# An antibody interface on the helical face of GrpE

An arginine at the end of a helix was the most distinctive residue of this site on GrpE, a nucleotide exchange factor from Actinomycetes. In the starting antibody Fv, both the heavy chain (HC) and the light chain (LC) reached it. All structures and changes in binding described here came from computation, not measurement.

Target sequence: MLTETGAPAETGLLKRERKTLVETCIYVRDRATSKAIADRLAWALNEVGVVEDRPAGEPFDTARHEAGGTTPTADGRLAGTIAAVEISGYTDRGQVLRAPVVTVYQGDAR

Starting design: VH: QVQLQQPGAELVKPGASVKLSCKASGYTFNLLDTNWVKQRPGQGLEWIGNIISVFGEFHYNEKFKNKATLTVDTSSSTAYMQLSSLTSDDSAVYYCANHESGLLYWGQGTLVTVSA VL: DIVMTQAAPSVPVTPGESVSISCRSSKSLLYVFDNNYLYWFLQRPGQSPQLLIYRASNRFSGVPDRFSGSGSGTAFTLRISRVEAEDVGVYYCLQDKQTPYTFGAGTKLELK

The two are predicted to dock like this:
């Protein structure tokens, strides 16, 4: 098997091409002003195994999420949970492509 | 390889409009993300907006939303920017730049001079 | 908006020296696939900008290997080793992670 023309070289090229298409779909979707275009791109990403991560309501986890800001809450049970997703995260068949950017509930100081 | 052709200069009067062209030649126009950039004499670069031609998606820097109108004619592989209600603050070089596969290719720019 | 800051408006340099040009962003430029959406351009006098570095550290085809980009997140550096006369011009950083796309104010490289 030759590295330049054999199956491993062709597989590597196909993986790079898929990565380019996935990145392009995410790029365009993040900028889309048309809901129809945004939804179609989300559908296409999902069809190839790229799943959107919008963890609203889940506990904030510094290993998995990026904090873009906080919002105050008087409900102590909400403190430290995700109030809103500012930018969607994406996972590609188990591999994280991008962590979501989220707004976290911050408990008040009484 | 993509080449972007822009007219060299436009001389216009205050209050008028001008429509600047950016003609792409090369293999990739139908997926082009055409960006427009302003540079006043001796000054830096300022992004005006872009159009992703295959999707018809337009994005504007808020500063230019009431100044610039972006269009594309896919049959001629040409992007356009119309600048309206021209004032001396609009005198600048205007570049088109093509965003392709994470790369940015620039036209040579059009010098717009707004003069009474 | 993401603010791009190039703190030095100019950098004088002796031919053959190495220099570094800094660029900082007000927000992280990490996007997908651990790429930083940061570019470096050179604009020589009387010319349009030309691409040097894309995705923070990747040298564009045909750019001499004395140019290198580094950094991640919010702080980035363009390094030019063994500066030559043809390197004179204004260096700009640009982010395209989110609209509006924004440039740094530029850093002018001048030979002493």
């Amino acid at each position: 098997m030759l590295t330049e023309t054999g199956a491993p070289a062709e597989t590597g090229l196909l993986k790079r091409e898929r990565k380019t298409l996935v990145e392009t779909c995410i790029y365009v979707r993040d900028r889309a002003t048309s809901k129809a275009i945004a939804d179609r791109l989300a559908w296409a990403l999902n069809e190839v195994g790229v799943v959107e991560d919008r963890p609203a309501g889940e506990p904030f986890d510094t290993a998995r999420h990026e904090a873009g800001g906080t919002t105050p809450t008087a409900d102590g049970r909400l403190a430290g949970t995700i109030a809103a997703v500012e930018i969607s995260g994406y996972t590609d068949r188990g591999q994280v492509l991008r962590a979501p950017v989220v707004t976290v509930y911050q408990g008040d100081a009484r | 390889q993509v080449q972007l052709q822009q007219p060299g200069a436009e001389l216009v009067k205050p209050g008028a409009s001008v429509k600047l062209s950016c003609k792409a030649s090369g293999y990739t126009f139908n997926l082009l993300d055409t960006n427009w950039v302003k540079q006043r004499p001796g000054q830096g670069l300022e992004w005006i907006g872009n159009i992703i031609s295959v999707f018809g998606e337009f994005h504007y820097n808020e500063k230019f939303k009431n100044k610039a109108t972006l269009t594309v004619d896919t049959s001629s592989s040409t992007a356009y920017m119309q600048l309206s209600s021209l004032t001396s603050d609009d005198s600048a070089v205007y570049y088109c730049a093509n965003h392709e596969s994470g790369l940015l290719y620039w036209g040579q720019g059009t010098l717009v001079t707004v003069s009474a | 908006d993401i603010v791009m800051t190039q703190a030095a408006p100019s950098v004088p340099v002796t031919p053959g020296e190495s220099v570094s040009i800094s660029c900082r962003s007000s927000k992280s430029l990490l996007y997908v696939f651990d790429n930083n959406y940061l570019y470096w351009f050179l604009q020589r006098p009387g010319q349009s900008p030309q691409l040097l570095i894309y995705r923070a550290s990747n040298r564009f085809s045909g750019v001499p290997d004395r140019f290198s980009g580094s950094g991640s997140g919010t702080a980035f550096t363009l390094r030019i080793s063994r500066v030559e006369a043809e390197d004179v011009g204004v260096y700009y950083c640009l982010q395209d992670k989110q609209t509006p796309y924004t440039f740094g104010a530029g850093t002018k490289l001048e030979l002493k």

Residues were numbered sequentially along each chain, without an antibody numbering scheme. The arginine, GrpE R31, lay against CDR-H2, CDR-L1 and CDR-L3, and CDR-L1 also covered the helix back to GrpE K19. Each mutant was built from, and compared with, the best design so far.

## The light-chain loops along the helix

Predicted binding after LC K97->L was far worse than that of the starting design. This CDR-L3 lysine had hydrogen-bonded to GrpE R31 through its backbone, which leucine could also do in principle. The mutant could not be placed reliably on the target, and the original contact did not explain the loss.

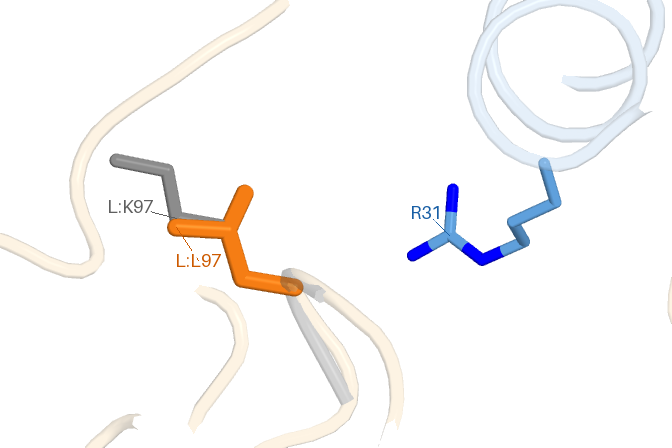
LC K97->L overlaid on the earlier pose near GrpE R31, with the old side chain gray, the new one orange and target residues blue. The close-ups each come from a single predicted structure, whose polar contacts are dashed; only those that persist from model to model count as bonds in the text.

The pair LC Y31->D and LC F33->Y weakened predicted binding. In CDR-L1, LC Y31 had rested against GrpE Y27, D30 and R98 and hydrogen-bonded to D30 and R31, while LC F33 covered GrpE K19, V22, E23 and L97. No dependable pose emerged. Trading a ring for a negative charge near GrpE D30 was a plausible cause, although the replacements were not separated.

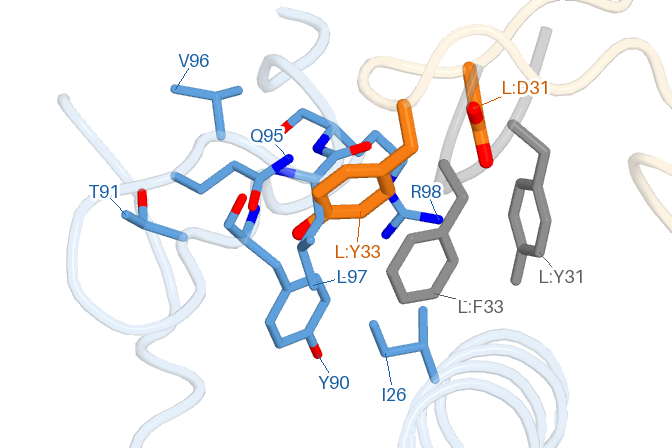
LC Y31->D and LC F33->Y overlaid on the earlier pose near GrpE I26, L97 and R98.

## CDR-H2 and the edges of the site

HC H59->W with LC N35->R appeared neutral for predicted binding. The tryptophan kept the histidine's hydrogen bond to the GrpE R31 backbone and reached GrpE V28, which HC I52 ceased to contact. LC N35 had only grazed GrpE E23; arginine formed a salt bridge with it but also approached the positive GrpE K19. Gains and costs may have cancelled, and neither replacement was kept.

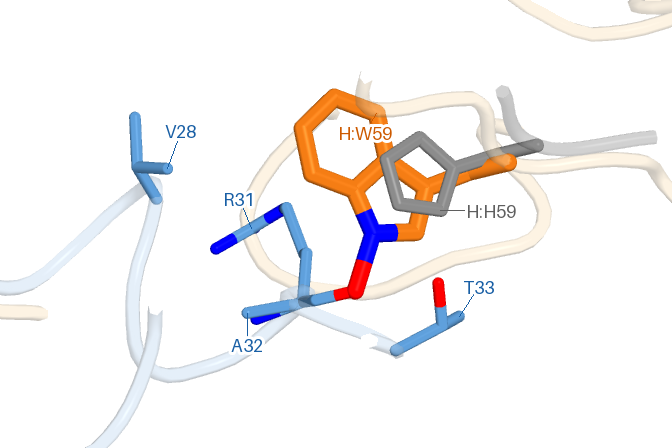
HC H59->W beside GrpE V28, R31, A32 and T33.

In terms of predicted binding, HC E57->N with LC F33->V was a step backward. HC E57 had touched GrpE A32 and I37 and hydrogen-bonded to T33 and the S34 backbone. Both new side chains were shorter, and valine removed the ring lying across GrpE V22 and L97. The pose was uncertain, and either replacement could have been responsible.

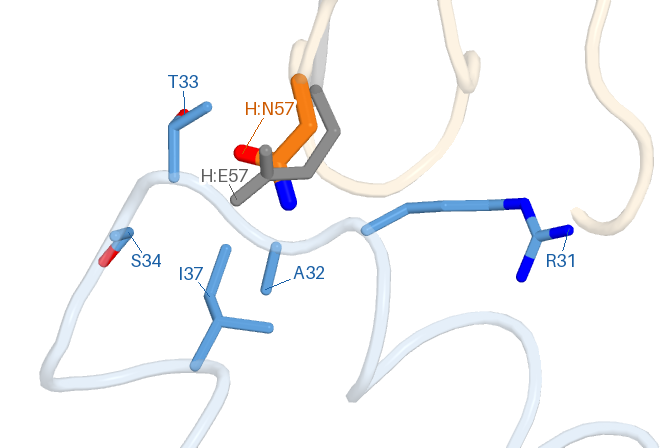
HC E57->N overlaid on the earlier pose near GrpE A32, T33, S34 and I37.

LC Q98->M moved predicted binding upward. The CDR-L3 glutamine had only brushed GrpE R31, whereas methionine settled against GrpE I87. A flexible nonpolar side chain probably suited this strand better, even though HC I52 lost its contact with GrpE V28. This mutant became the best design so far.

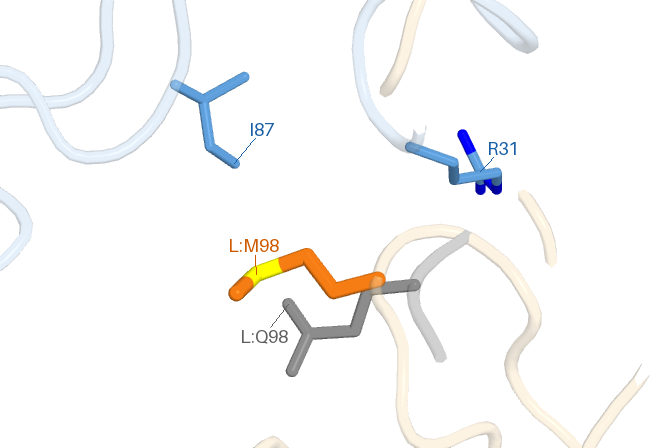
LC Q98->M with GrpE R31 and I87.

## Ring positions around the helix

After HC D33->Y and LC F33->Y, predicted binding was on par with the best design so far. The CDR-H1 tyrosine exchanged a hydrogen bond to GrpE Y27 for packing against it, and LC D96 gained a hydrogen bond to that residue. LC Y33 reproduced the phenylalanine's contacts, including its backbone hydrogen bond to GrpE L97. The pair was not retained.

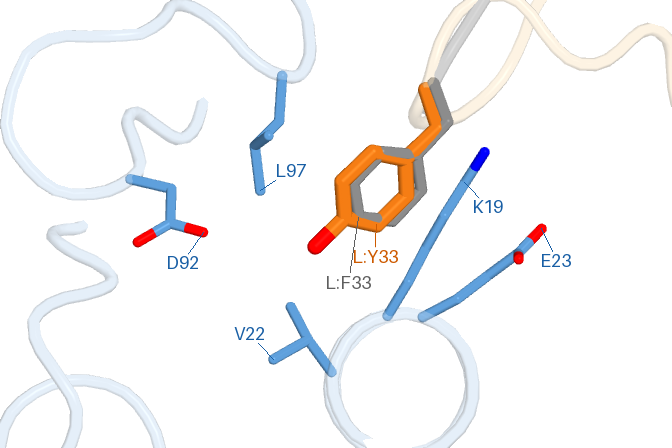
LC F33->Y among GrpE K19, V22, E23 and L97.

LC F33->W left predicted binding essentially unchanged. Tryptophan covered the same GrpE residues but lost the backbone hydrogen bond to L97, while LC Y31 gained contact with GrpE I26. The patch apparently accepted a larger ring without rewarding it, and phenylalanine stayed.

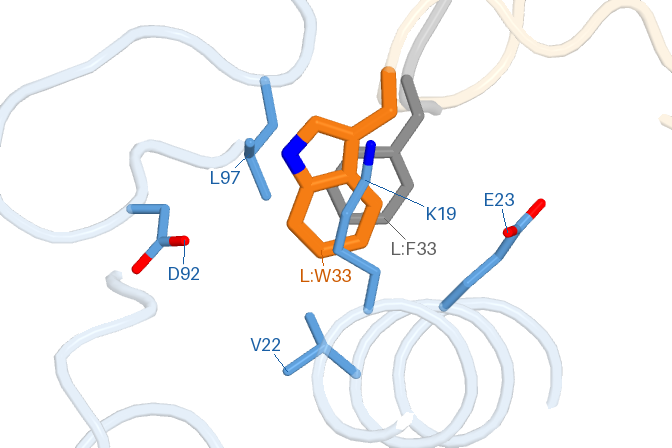
LC F33->W among GrpE K19, V22, E23 and L97.

LC Y31->W appeared to hurt predicted binding severely. Tryptophan was still aromatic, but it was bulkier and lacked the hydroxyl that probably linked tyrosine to GrpE D30 and R31. The modelled placement was too uncertain to show new contacts.

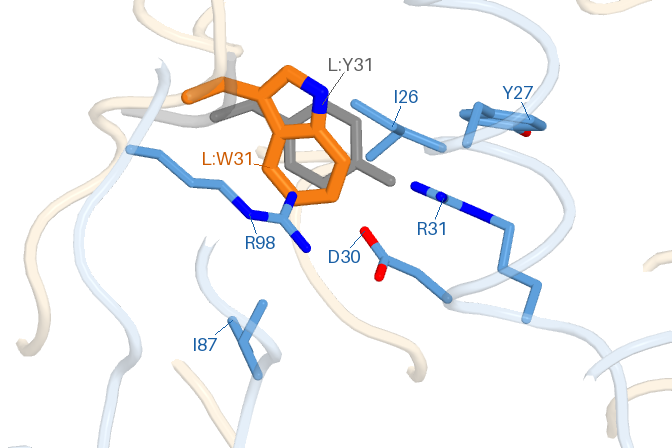
LC Y31->W near GrpE Y27, D30, R31 and R98.

## CDR-H2 at the end of the helix

HC H59->E was a large step backward in predicted binding, and the model did not settle on a pose. Histidine, and tryptophan earlier, had hydrogen-bonded to the GrpE R31 backbone. Both have a ring NH that can donate to a carbonyl, and a charged glutamate has no such donor. That may have mattered more than any attraction to the arginine.

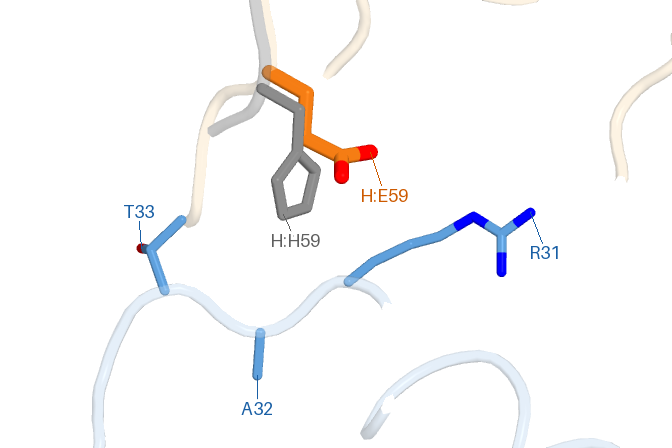
HC H59->E near GrpE R31, A32 and T33.

With HC I52->M, the predicted direction of binding was upward. Isoleucine had by then made only marginal contact with GrpE Y27 and V28; the longer, unbranched methionine lay against the Y27 ring, probably filling a gap. LC K27 also gained contact with GrpE G68, and LC Y31 with GrpE I26. The replacement was carried forward.

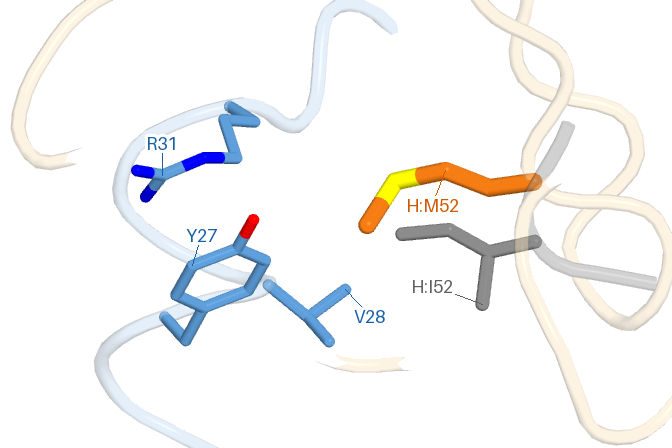
HC I52->M beside GrpE Y27, V28 and R31.

Predicted binding after HC E57->M and LC Y101->S was better than that of the best design so far. Methionine gave up the glutamate's hydrogen bonds to GrpE T33 and S34 and lay along R31 and A32, while HC F55 lost contact with GrpE I37. Serine abandoned the tyrosine's hydrogen bonds to GrpE Y27 and R31, but LC D96 now pressed against Y27 and formed a salt bridge with R31. The smaller residue may have made room for this arrangement. Neither replacement could be credited alone, and both were kept.

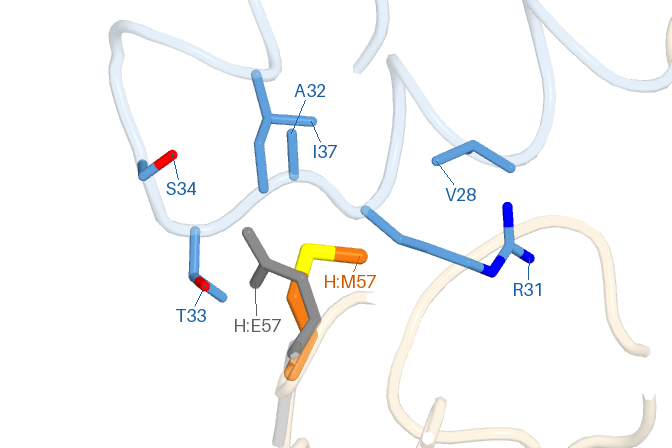
HC E57->M beside GrpE R31, A32, T33 and S34.

## CDR-L1, CDR-L3 and neighboring heavy-chain loops

On this new background, LC Y31->W greatly weakened predicted binding. Tryptophan retained the packing against GrpE I26 and Y27 but lost the hydrogen bonds to D30, R31 and the Y27 backbone. LC Y37 also lost packing against GrpE E23, although LC M98 regained GrpE I87. Aromatic contact alone seemed insufficient here.

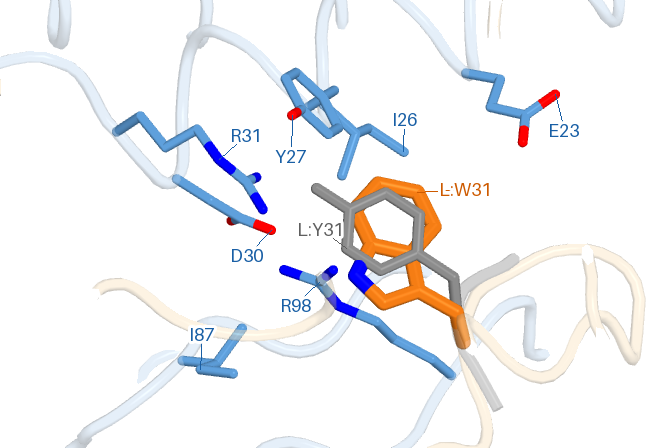
LC Y31->W among GrpE I26, Y27, D30 and R31.

LC K97->L again appeared to hurt predicted binding badly. The backbone hydrogen bond to GrpE R31 survived, but the contact that lysine now made with GrpE I87 did not. LC K27 lost GrpE G68 and its salt bridge with E86, and HC M52 lost GrpE Y27, despite some gains elsewhere. Lysine may have helped seat the light chain against the strand.

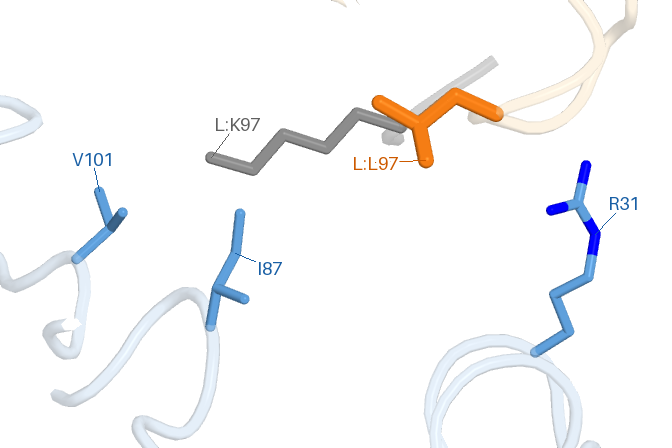
LC K97->L near GrpE R31, I87 and V101.

HC L32->S with HC F58->L was neither a gain nor a loss in predicted binding. HC position 32 had no lasting target contact with either residue, and HC position 58 only skimmed GrpE T33 before and after. Both seemed peripheral, and the pair was set aside.

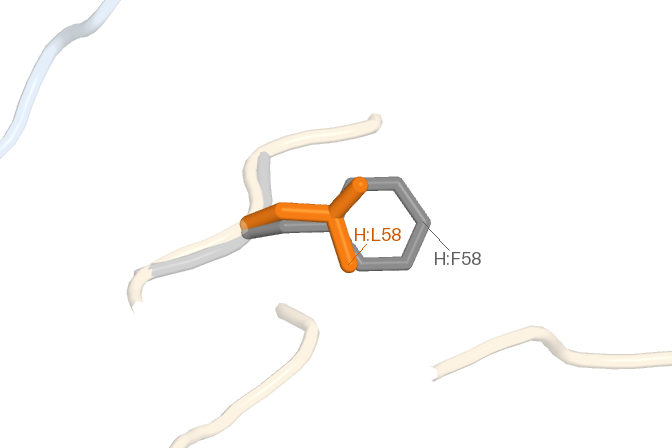
HC F58->L, with no target residue close enough to be drawn.

LC Y31->R with LC F33->L sent predicted binding sharply downward, and no reliable pose was found. The pair removed both rings that had covered the helix from GrpE K19 to R31. The new arginine might also have been repelled by GrpE R31 and R98, but the individual effects were unresolved.

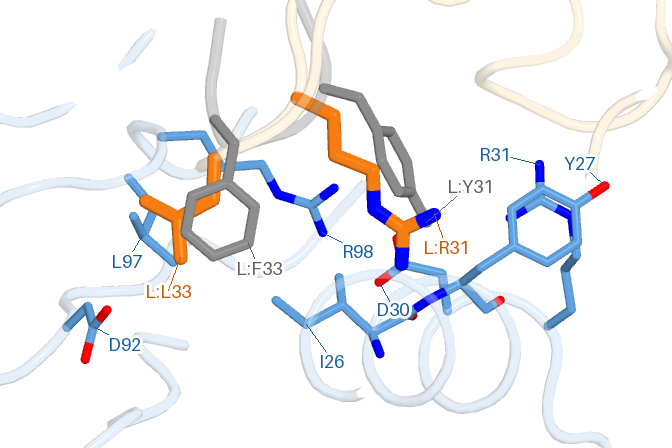
LC Y31->R and LC F33->L overlaid on the earlier pose near GrpE Y27, D30, R31 and L97.

Predicted binding after LC Y31->E was far worse than that of the best design so far. Glutamate formed a salt bridge with GrpE R98 but sat close to the like-charged D30 and lost the tyrosine's packing and hydrogen bonds. LC K27 and LC K97 also lost contact with GrpE G68 and I87, respectively. Like the other variants here, it suggested a need for both ring and hydroxyl.

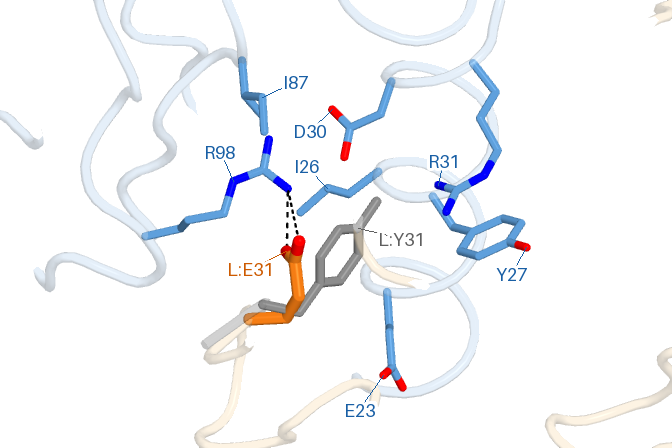
LC Y31->E among GrpE Y27, D30, R31 and R98.

HC H99->E produced no clear change in predicted binding and was not kept. Both side chains at this CDR-H3 position only grazed GrpE Y27, so the added charge probably had little to act on.

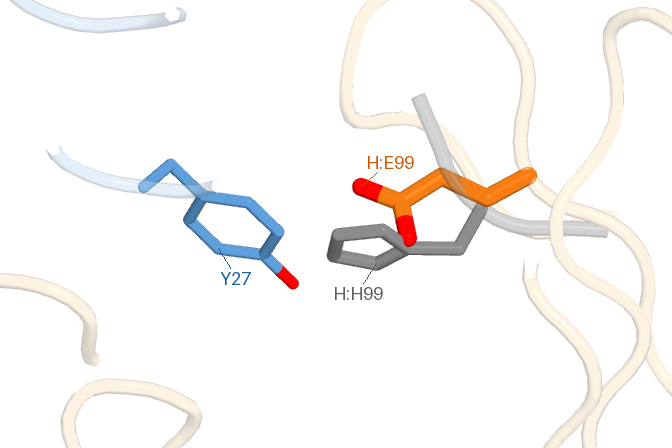
HC H99->E near GrpE Y27.

HC L32->S alone appeared neutral for predicted binding. Neither residue engaged the target steadily, and a renewed contact between HC F55 and GrpE I37 brought no evident benefit. Leucine was retained.

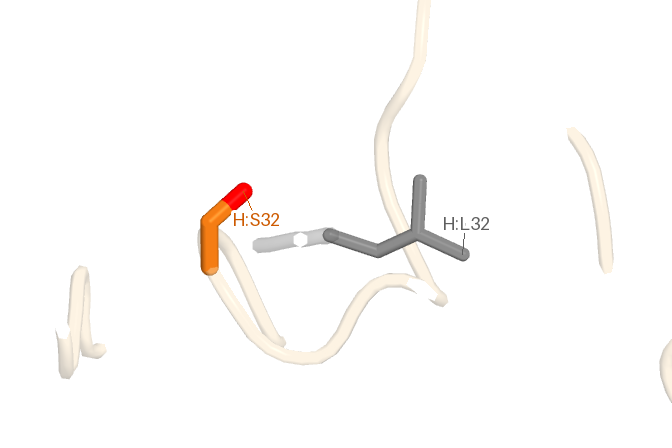
HC L32->S, with no target residue close enough to be drawn.

## The final interface

The best design overall carried HC I52->M, HC E57->M, LC Q98->M and LC Y101->S. Its predicted binding was far better than that of the start, and its interface was modelled with confidence.

Final design: VH: QVQLQQPGAELVKPGASVKLSCKASGYTFNLLDTNWVKQRPGQGLEWIGNIMSVFGMFHYNEKFKNKATLTVDTSSSTAYMQLSSLTSDDSAVYYCANHESGLLYWGQGTLVTVSA VL: DIVMTQAAPSVPVTPGESVSISCRSSKSLLYVFDNNYLYWFLQRPGQSPQLLIYRASNRFSGVPDRFSGSGSGTAFTLRISRVEAEDVGVYYCLQDKMTPSTFGAGTKLELK

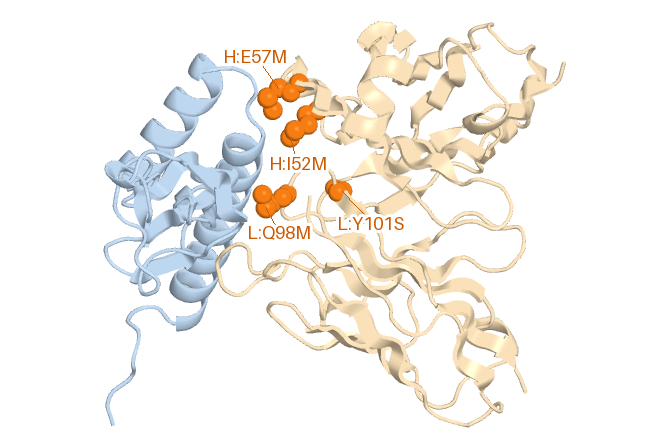
The final complex, with GrpE pale blue, the antibody pale orange and side chains differing from the start as orange spheres.

The predictions favored an interface centered on GrpE Y27 and R31. Tyrosine at LC 31 supplied packing and hydrogen bonds together, lysine was preferred to leucine at LC 97, and HC 59 appeared to need a ring that could donate a hydrogen bond. Along the helix, LC 33 accommodated different aromatic rings, while LC N35, Y37 and R55 provided polar partners for GrpE E23.

Flexible nonpolar side chains were favored at HC 52, against GrpE Y27 and R31, and at LC 98, which finally lay against GrpE E86. Methionine at HC 57 was favored in combination with serine at LC 101, with LC D96 pairing with GrpE R31. The predictions argued against tryptophan or charge at LC 31, glutamate at HC 59 and leucine at LC 97. The replacements tried at the peripheral HC positions 32, 58 and 99 offered no predicted gain.